# Editing a minibinder against nitrilotriacetate monooxygenase component B

The target is nitrilotriacetate monooxygenase component B from Actinomycetes, possibly a single domain of it. Its site combines exposed strands, a short helical stretch and the neighboring loops.

Target sequence: MSAPLNTPPELSPEDALVDRVKEVHRFYPTGVTIVTSEVDGEPFGLAVNAFSSLSLAPPMVLVCLAATATSYPKFFLRDHMAINILAFDQDYVAARLGTSDPRKFDSVEWHLGEHGAPLLAGAAATLELWVETRIPAYTHTIFVGRVVNAERHDRPPLVYMNRQFFDSTPLLEQSGAGN

Starting binder, 94 residues: SEEKILKKAEEEAKKAGVKDWDNIVVSFDLDENKVKFQVVKDGKATFIQKVFSSPEEMLKYFGVTLSELKGLEKIKQVGKNKTQFFVFFKKKKQ

All structures and binding effects described here are computed, not measured. Edits always refer to the binder, and each mutant is compared with the working design, the best one so far.

## Ser27→Arg/Ile75→Tyr

Ser27, in the binder's first strand, rests against target Pro136, while loop residue Ile75 grazes target Leu77 and Arg78. What happens when both grow?

Result: The change is computed to be strongly unfavorable, and no reliable pose emerges. A long, charged arginine may not fit where serine meets the proline ring, though the tyrosine could also be responsible.

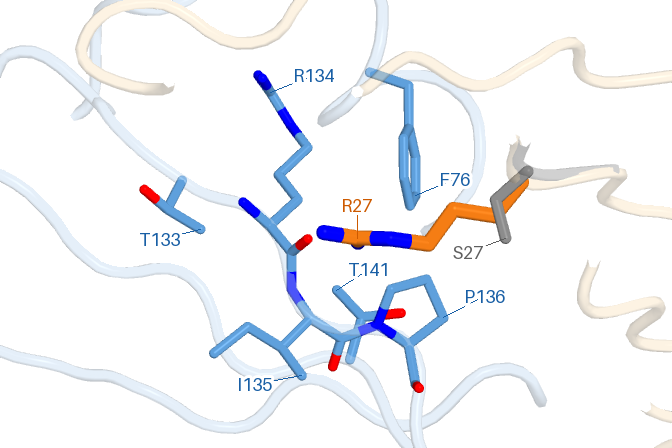
Ser27→Arg near target Arg134 and Pro136, with the old side chain gray, the new one orange and target residues blue. Each close-up shows one of several predicted models, with close polar atoms joined by dashes; only those that persist from model to model count as bonds in the text.

## Phe47→Val/Phe86→Arg

Phe47, in the third strand, lies against target Ala137 and Tyr138. Phe86, in the fourth, meets target Phe76 and Arg134. How does the binder fare without these rings?

Result: The modelled interface deteriorates sharply, leaving the binder's placement uncertain. Valine offers less nonpolar surface, and the new arginine could repel target Arg134.

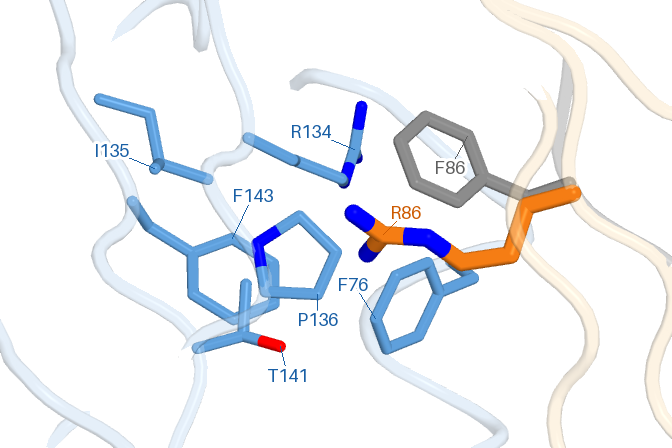
Phe86→Arg beside target Phe76, Arg134 and Pro136.

## Ile75→Phe/Lys76→Ala/Gln84→Met

Binder loop residues Ile75 and Lys76 brush target Leu77, with Ile75 also near target Arg78. Gln84, in the fourth strand, hydrogen-bonds to the backbone of target Arg134. What do nonpolar replacements do?

Result: They are computed to be highly unfavorable, with no dependable pose. Methionine cannot reproduce glutamine's hydrogen bond, which is one possible cause.

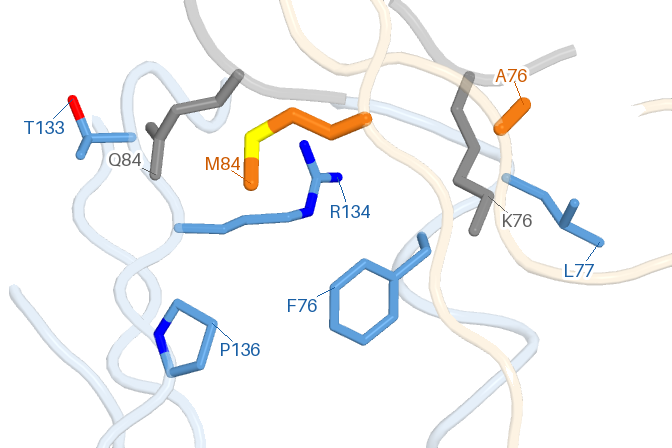
Lys76→Ala/Gln84→Met near target Leu77 and Arg134.

## Asn23→Gln/Lys76→Phe/Val78→Ser

Asn23, in the first strand, only skims target Ala67. In the loop, Lys76 and Val78 lightly touch target Leu77 and Asp79, respectively. What comes of changing these marginal contacts?

Result: The modelled interface improves, and this mutant becomes the working design. Gln23 hydrogen-bonds to the backbone of target Ala67, binder Phe76 settles against target Phe76 and Leu77, and Ser78 grazes target Glu132 and Arg134. Glutamine's extra reach and a ring on a hydrophobic patch plausibly help, though their contributions cannot be separated.

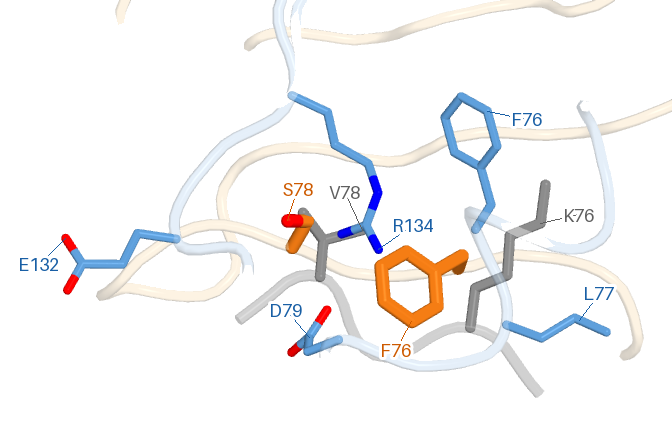
Lys76→Phe/Val78→Ser with target Phe76, Leu77, Asp79 and Arg134.

## Val25→Leu/Phe47→Tyr/Lys80→Arg

Val25, in the first strand, now just reaches target Tyr72. Phe47 covers target Ala137 and Tyr138, and loop residue Lys80 has no lasting target contact. Do conservative edits matter?

Result: The combination is computed to be favorable and is carried forward. Leu25 packs against target Phe76 and Pro136, Tyr47 keeps the old ring's contacts, and Arg80 finds no steady partner. The longer leucine may fill nonpolar space well enough to offset losses elsewhere, including Gln23's hydrogen bond.

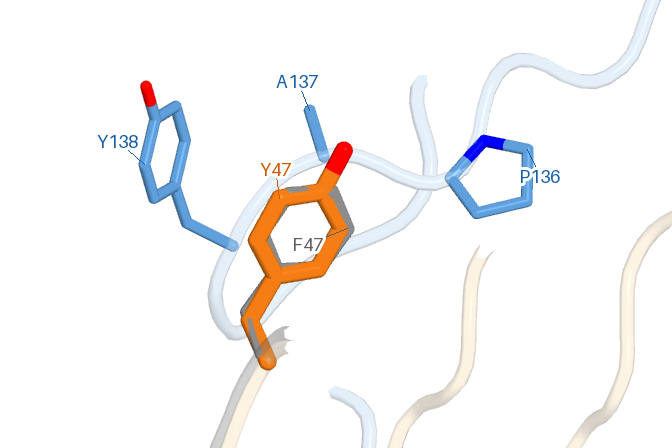
Phe47→Tyr beside target Pro136, Ala137 and Tyr138.

## Lys36→Phe/Gly43→Leu/Ala45→Gln

Lys36, in the second strand, lies on target Pro136 and hydrogen-bonds to its backbone. Loop residue Gly43 skirts target Thr68, and Ala45, in the third strand, sits against target Thr139. What is the effect of added bulk?

Result: The modelled interface deteriorates greatly. Phe36 keeps the packing but loses the hydrogen bond, Leu43 remains peripheral, and Gln45 adds a bond to the backbone of target Tyr138. Binder Leu25 and Phe86 lose touch with target Pro136, suggesting a shift that new hydrogen bonds do not repay.

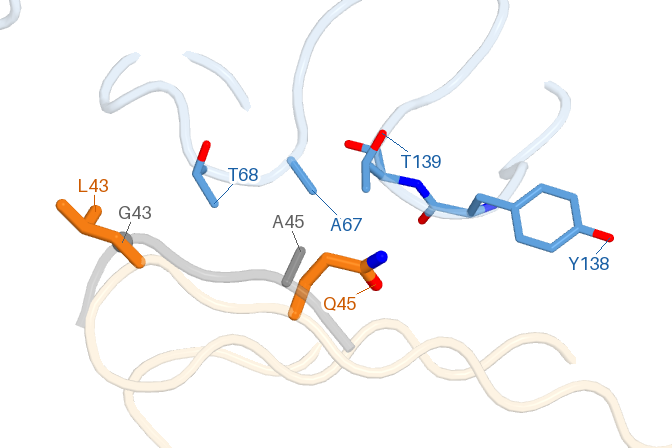
Gly43→Leu/Ala45→Gln near target Thr68, Tyr138 and Thr139.

## Tyr47→Asp/Gln77→Ile/Gln84→Phe

Tyr47 rests on target Ala137 and Tyr138. Loop residue Gln77 brushes target Glu132, and Gln84 now only grazes target Thr133 and Arg134. What follows from redistributing polar and nonpolar groups?

Result: No credible pose is found, and the mutant is computed to be very unfavorable. Aspartate puts a charge where a ring packed, and Phe84 cannot hydrogen-bond through its side chain. Either could contribute.

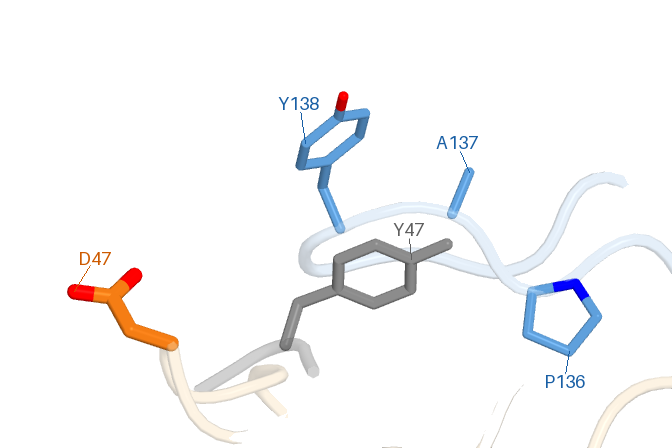
Tyr47→Asp beside target Ala137 and Tyr138.

## Leu25→Phe/Val40→Lys/Lys74→Gln

Leu25 contacts target Phe76 and Pro136, and Val40, in the second strand, contacts target Ala67. Loop residue Lys74 has no steady partner on the target. How are these replacements received?

Result: The modelled interface deteriorates severely and has no settled pose. Phenylalanine may overfill leucine's space, while lysine brings charge to a small nonpolar contact.

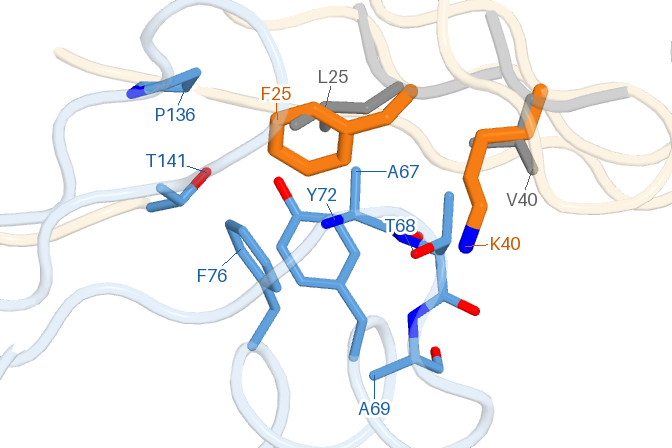
Leu25→Phe/Val40→Lys near target Ala67, Phe76 and Pro136.

## Ala45→Asn/Lys74→Glu

Ala45 lies against target Thr139, while Lys74 makes no persistent target contact. What do an amide and a charge reversal bring?

Result: The pair is computed to be strongly unfavorable, with no trustworthy pose. Asparagine may be too polar for this close contact, or the reversal may disturb the binder's loop.

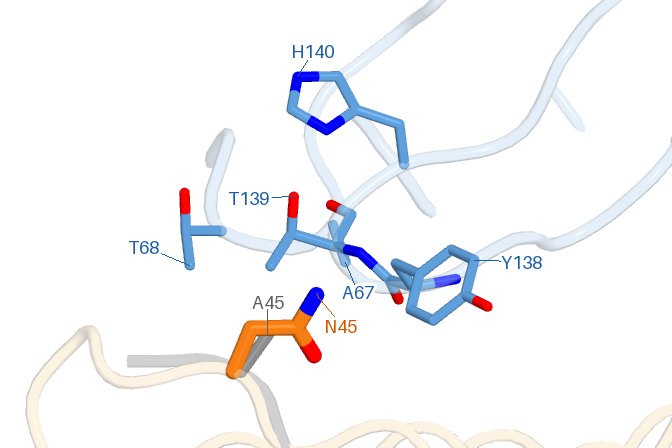
Ala45→Asn near target Tyr138 and Thr139.

## Val40→Ala/Gly43→His/Phe86→Tyr

Val40 meets target Ala67, Gly43 skims target Thr68, and Phe86 packs among target Phe76, Arg134 and Pro136. How does the interface respond?

Result: In the model it deteriorates markedly. Ala40 packs on target Thr68 instead, and His43 stays marginal. Tyr86 keeps target Phe76 and Pro136 but trades packing on Arg134 for a bond to its backbone. The contacts do not clearly explain so large a decline, although both mutants replacing Gly43 fare poorly.

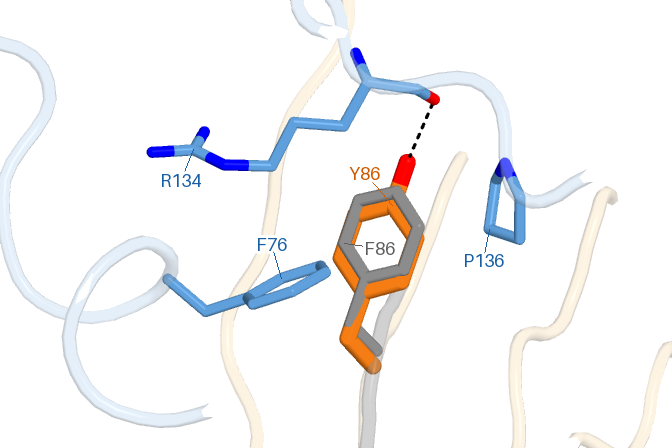
Phe86→Tyr among target Phe76, Arg134 and Pro136.

## Val51→Thr/Phe88→Ile

Val51, in the third strand, has no steady target contact. Phe88, in the fourth, lies against the target's helical Tyr72, Pro73 and Phe76. What happens with threonine and isoleucine here?

Result: The computed effect is highly unfavorable, and the pose is unresolved. Isoleucine covers less surface, and a polar threonine could unsettle the binder's own packing, but this mutant cannot distinguish the two.

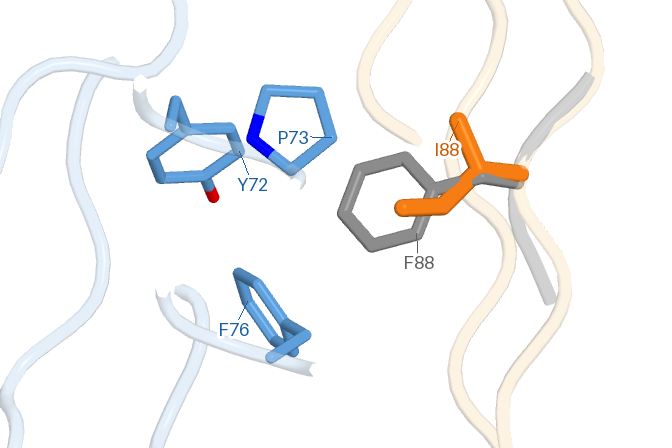
Phe88→Ile facing target Tyr72, Pro73 and Phe76.

## Gln38→Tyr/Ile75→Val/Ser78→Asp

Gln38, in the second strand, hydrogen-bonds to target Tyr72 and to the backbone of target Tyr138 and His140. Ile75 now lacks a steady target contact, and Ser78 touches target Thr133. What does this combination do?

Result: The modelled interface deteriorates drastically, without a convincing pose. Tyrosine is unlikely to reproduce the compact amide's bonding network, and Asp78 may be repelled by target Asp79 or Glu132.

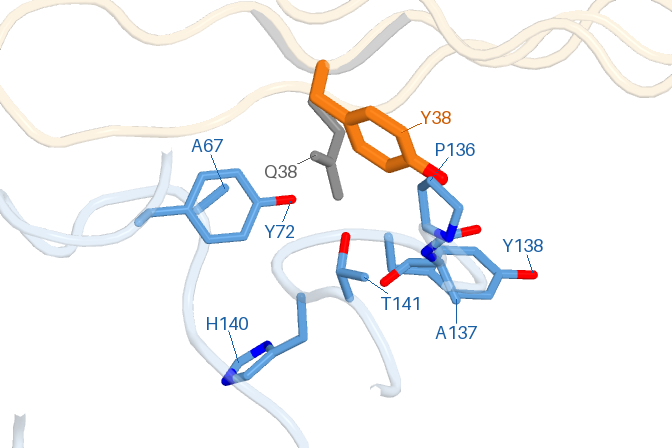
Gln38→Tyr near target Tyr72, Tyr138 and His140.

## Gly79→Glu/Phe88→Ile

Loop residue Gly79 brushes target Glu132, and Phe88 covers target Tyr72, Pro73 and Phe76. How does isoleucine fare with this partner edit?

Result: The pair is computed to be favorable and becomes the working design. Ile88 retains target Pro73 and Phe76, while Glu79 hydrogen-bonds through its backbone to target Asp79. Ser78 also bonds to that aspartate, and Gln23 regains its bond to target Ala67, so a better-seated loop may be part of the gain. Position 88 evidently can do without a ring: either Val51→Thr drives the earlier decline, or Glu79 compensates here.

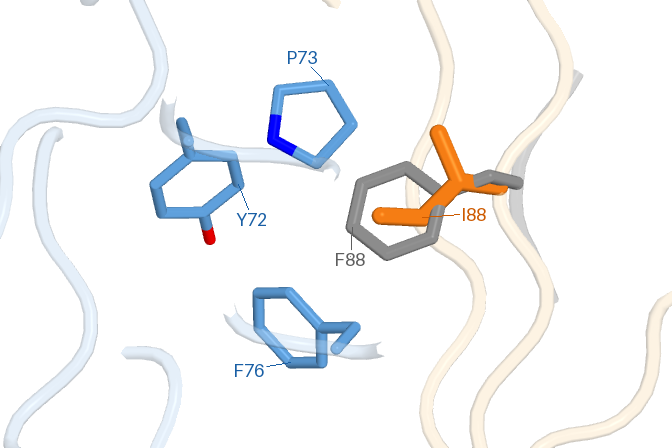
Phe88→Ile beside target Tyr72, Pro73 and Phe76.

## Asp31→Lys/Lys36→His/Ala45→Val

Loop residue Asp31 has no lasting target contact. Lys36 packs against and hydrogen-bonds to target Pro136, and Ala45 meets target Thr139. What changes with these edits?

Result: The modelled interface is about as good as before, so the working design stays. Lys31 remains unengaged, His36 keeps only the packing, and Val45 still meets target Thr139. The hydrogen bond from position 36 seems dispensable here, perhaps offset by a new one from the Arg80 backbone to target Asp79.

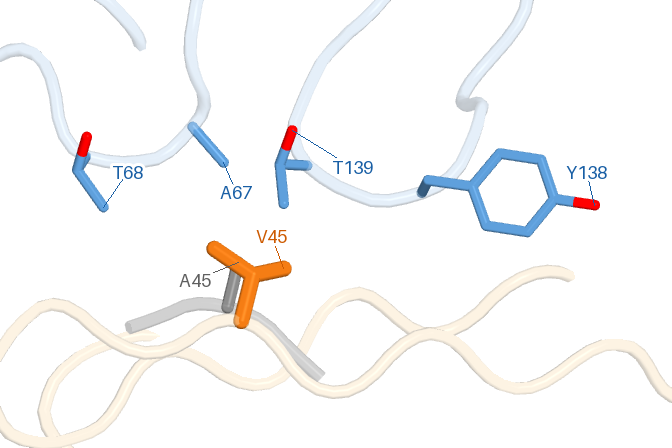
Ala45→Val near target Tyr138 and Thr139.

## Ala45→Ser/Phe76→Tyr/Glu79→Ile

Ala45 touches target Thr139. Binder Phe76 nestles among target Phe76, Leu77, Arg78 and Arg134, and Glu79's backbone bonds to target Asp79. What do added hydroxyls and a branched loop residue do?

Result: They are computed to be strongly unfavorable, and no reliable pose remains. The hydroxyls may be costly to bury, or isoleucine may reshape the loop.

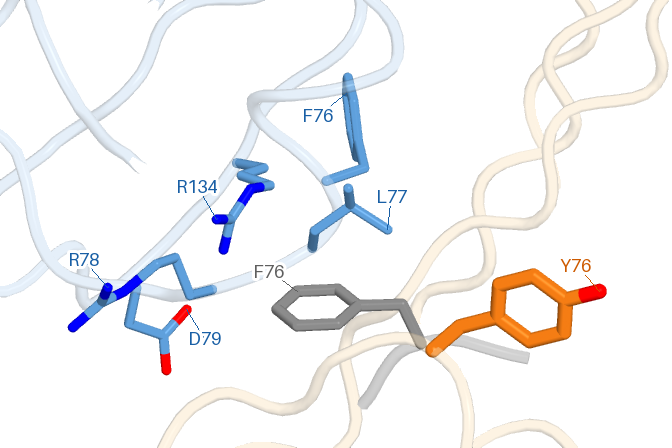
Binder Phe76→Tyr among target Phe76, Leu77, Arg78 and Arg134.

## What the predictions favor

The best design is the Gly79→Glu/Phe88→Ile mutant, which also carries Asn23→Gln/Lys76→Phe/Val78→Ser and Val25→Leu/Phe47→Tyr/Lys80→Arg. Its interface is confidently modelled and computed to be far more favorable than the starting one.

Final sequence: SEEKILKKAEEEAKKAGVKDWDQILVSFDLDENKVKFQVVKDGKATYIQKVFSSPEEMLKYFGVTLSELKGLEKIFQSERNKTQFFVIFKKKKQ

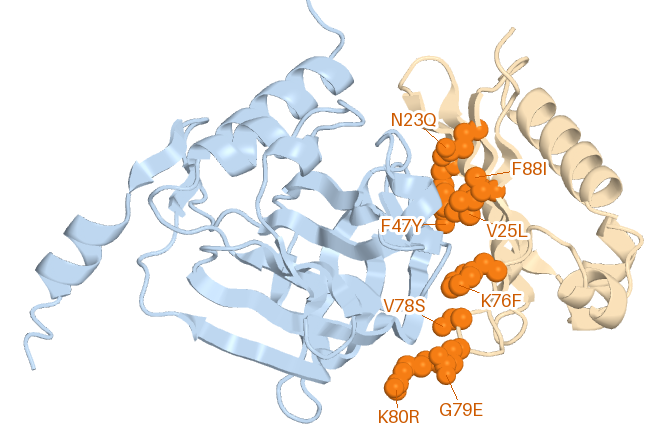
The final complex, with the target pale blue, the binder pale orange and side chains that differ from the start as orange spheres.

The predictions favor nonpolar packing around target Pro73, Phe76, Leu77 and Pro136, supplied by binder Leu25, Phe76, Phe86 and Ile88. They also favor a ring at binder position 47, against target Ala137 and Tyr138, and compact binder residues nearby: serine at 27, valine at 40, glycine at 43 and alanine or valine at 45.

Hydrogen bonds surround this core. Binder glutamines 23, 38 and 84 reach the target backbone, as do Lys36 and Tyr47. In the binder's loop, Ser78 and the Glu79 backbone engage target Asp79, Asn81 bonds to target Thr133, and Arg80 lies against target Trp130 and Glu132.

Because every mutant combines edits, the cautions are tentative. The predictions disfavor charges at binder positions 27, 40, 47 and 86, rings at 25 and 38, polar side chains at 45 and nonpolar ones at 84. They also disfavor adding a hydroxyl to binder Phe76 or Phe86, or a bulky side chain at binder position 43.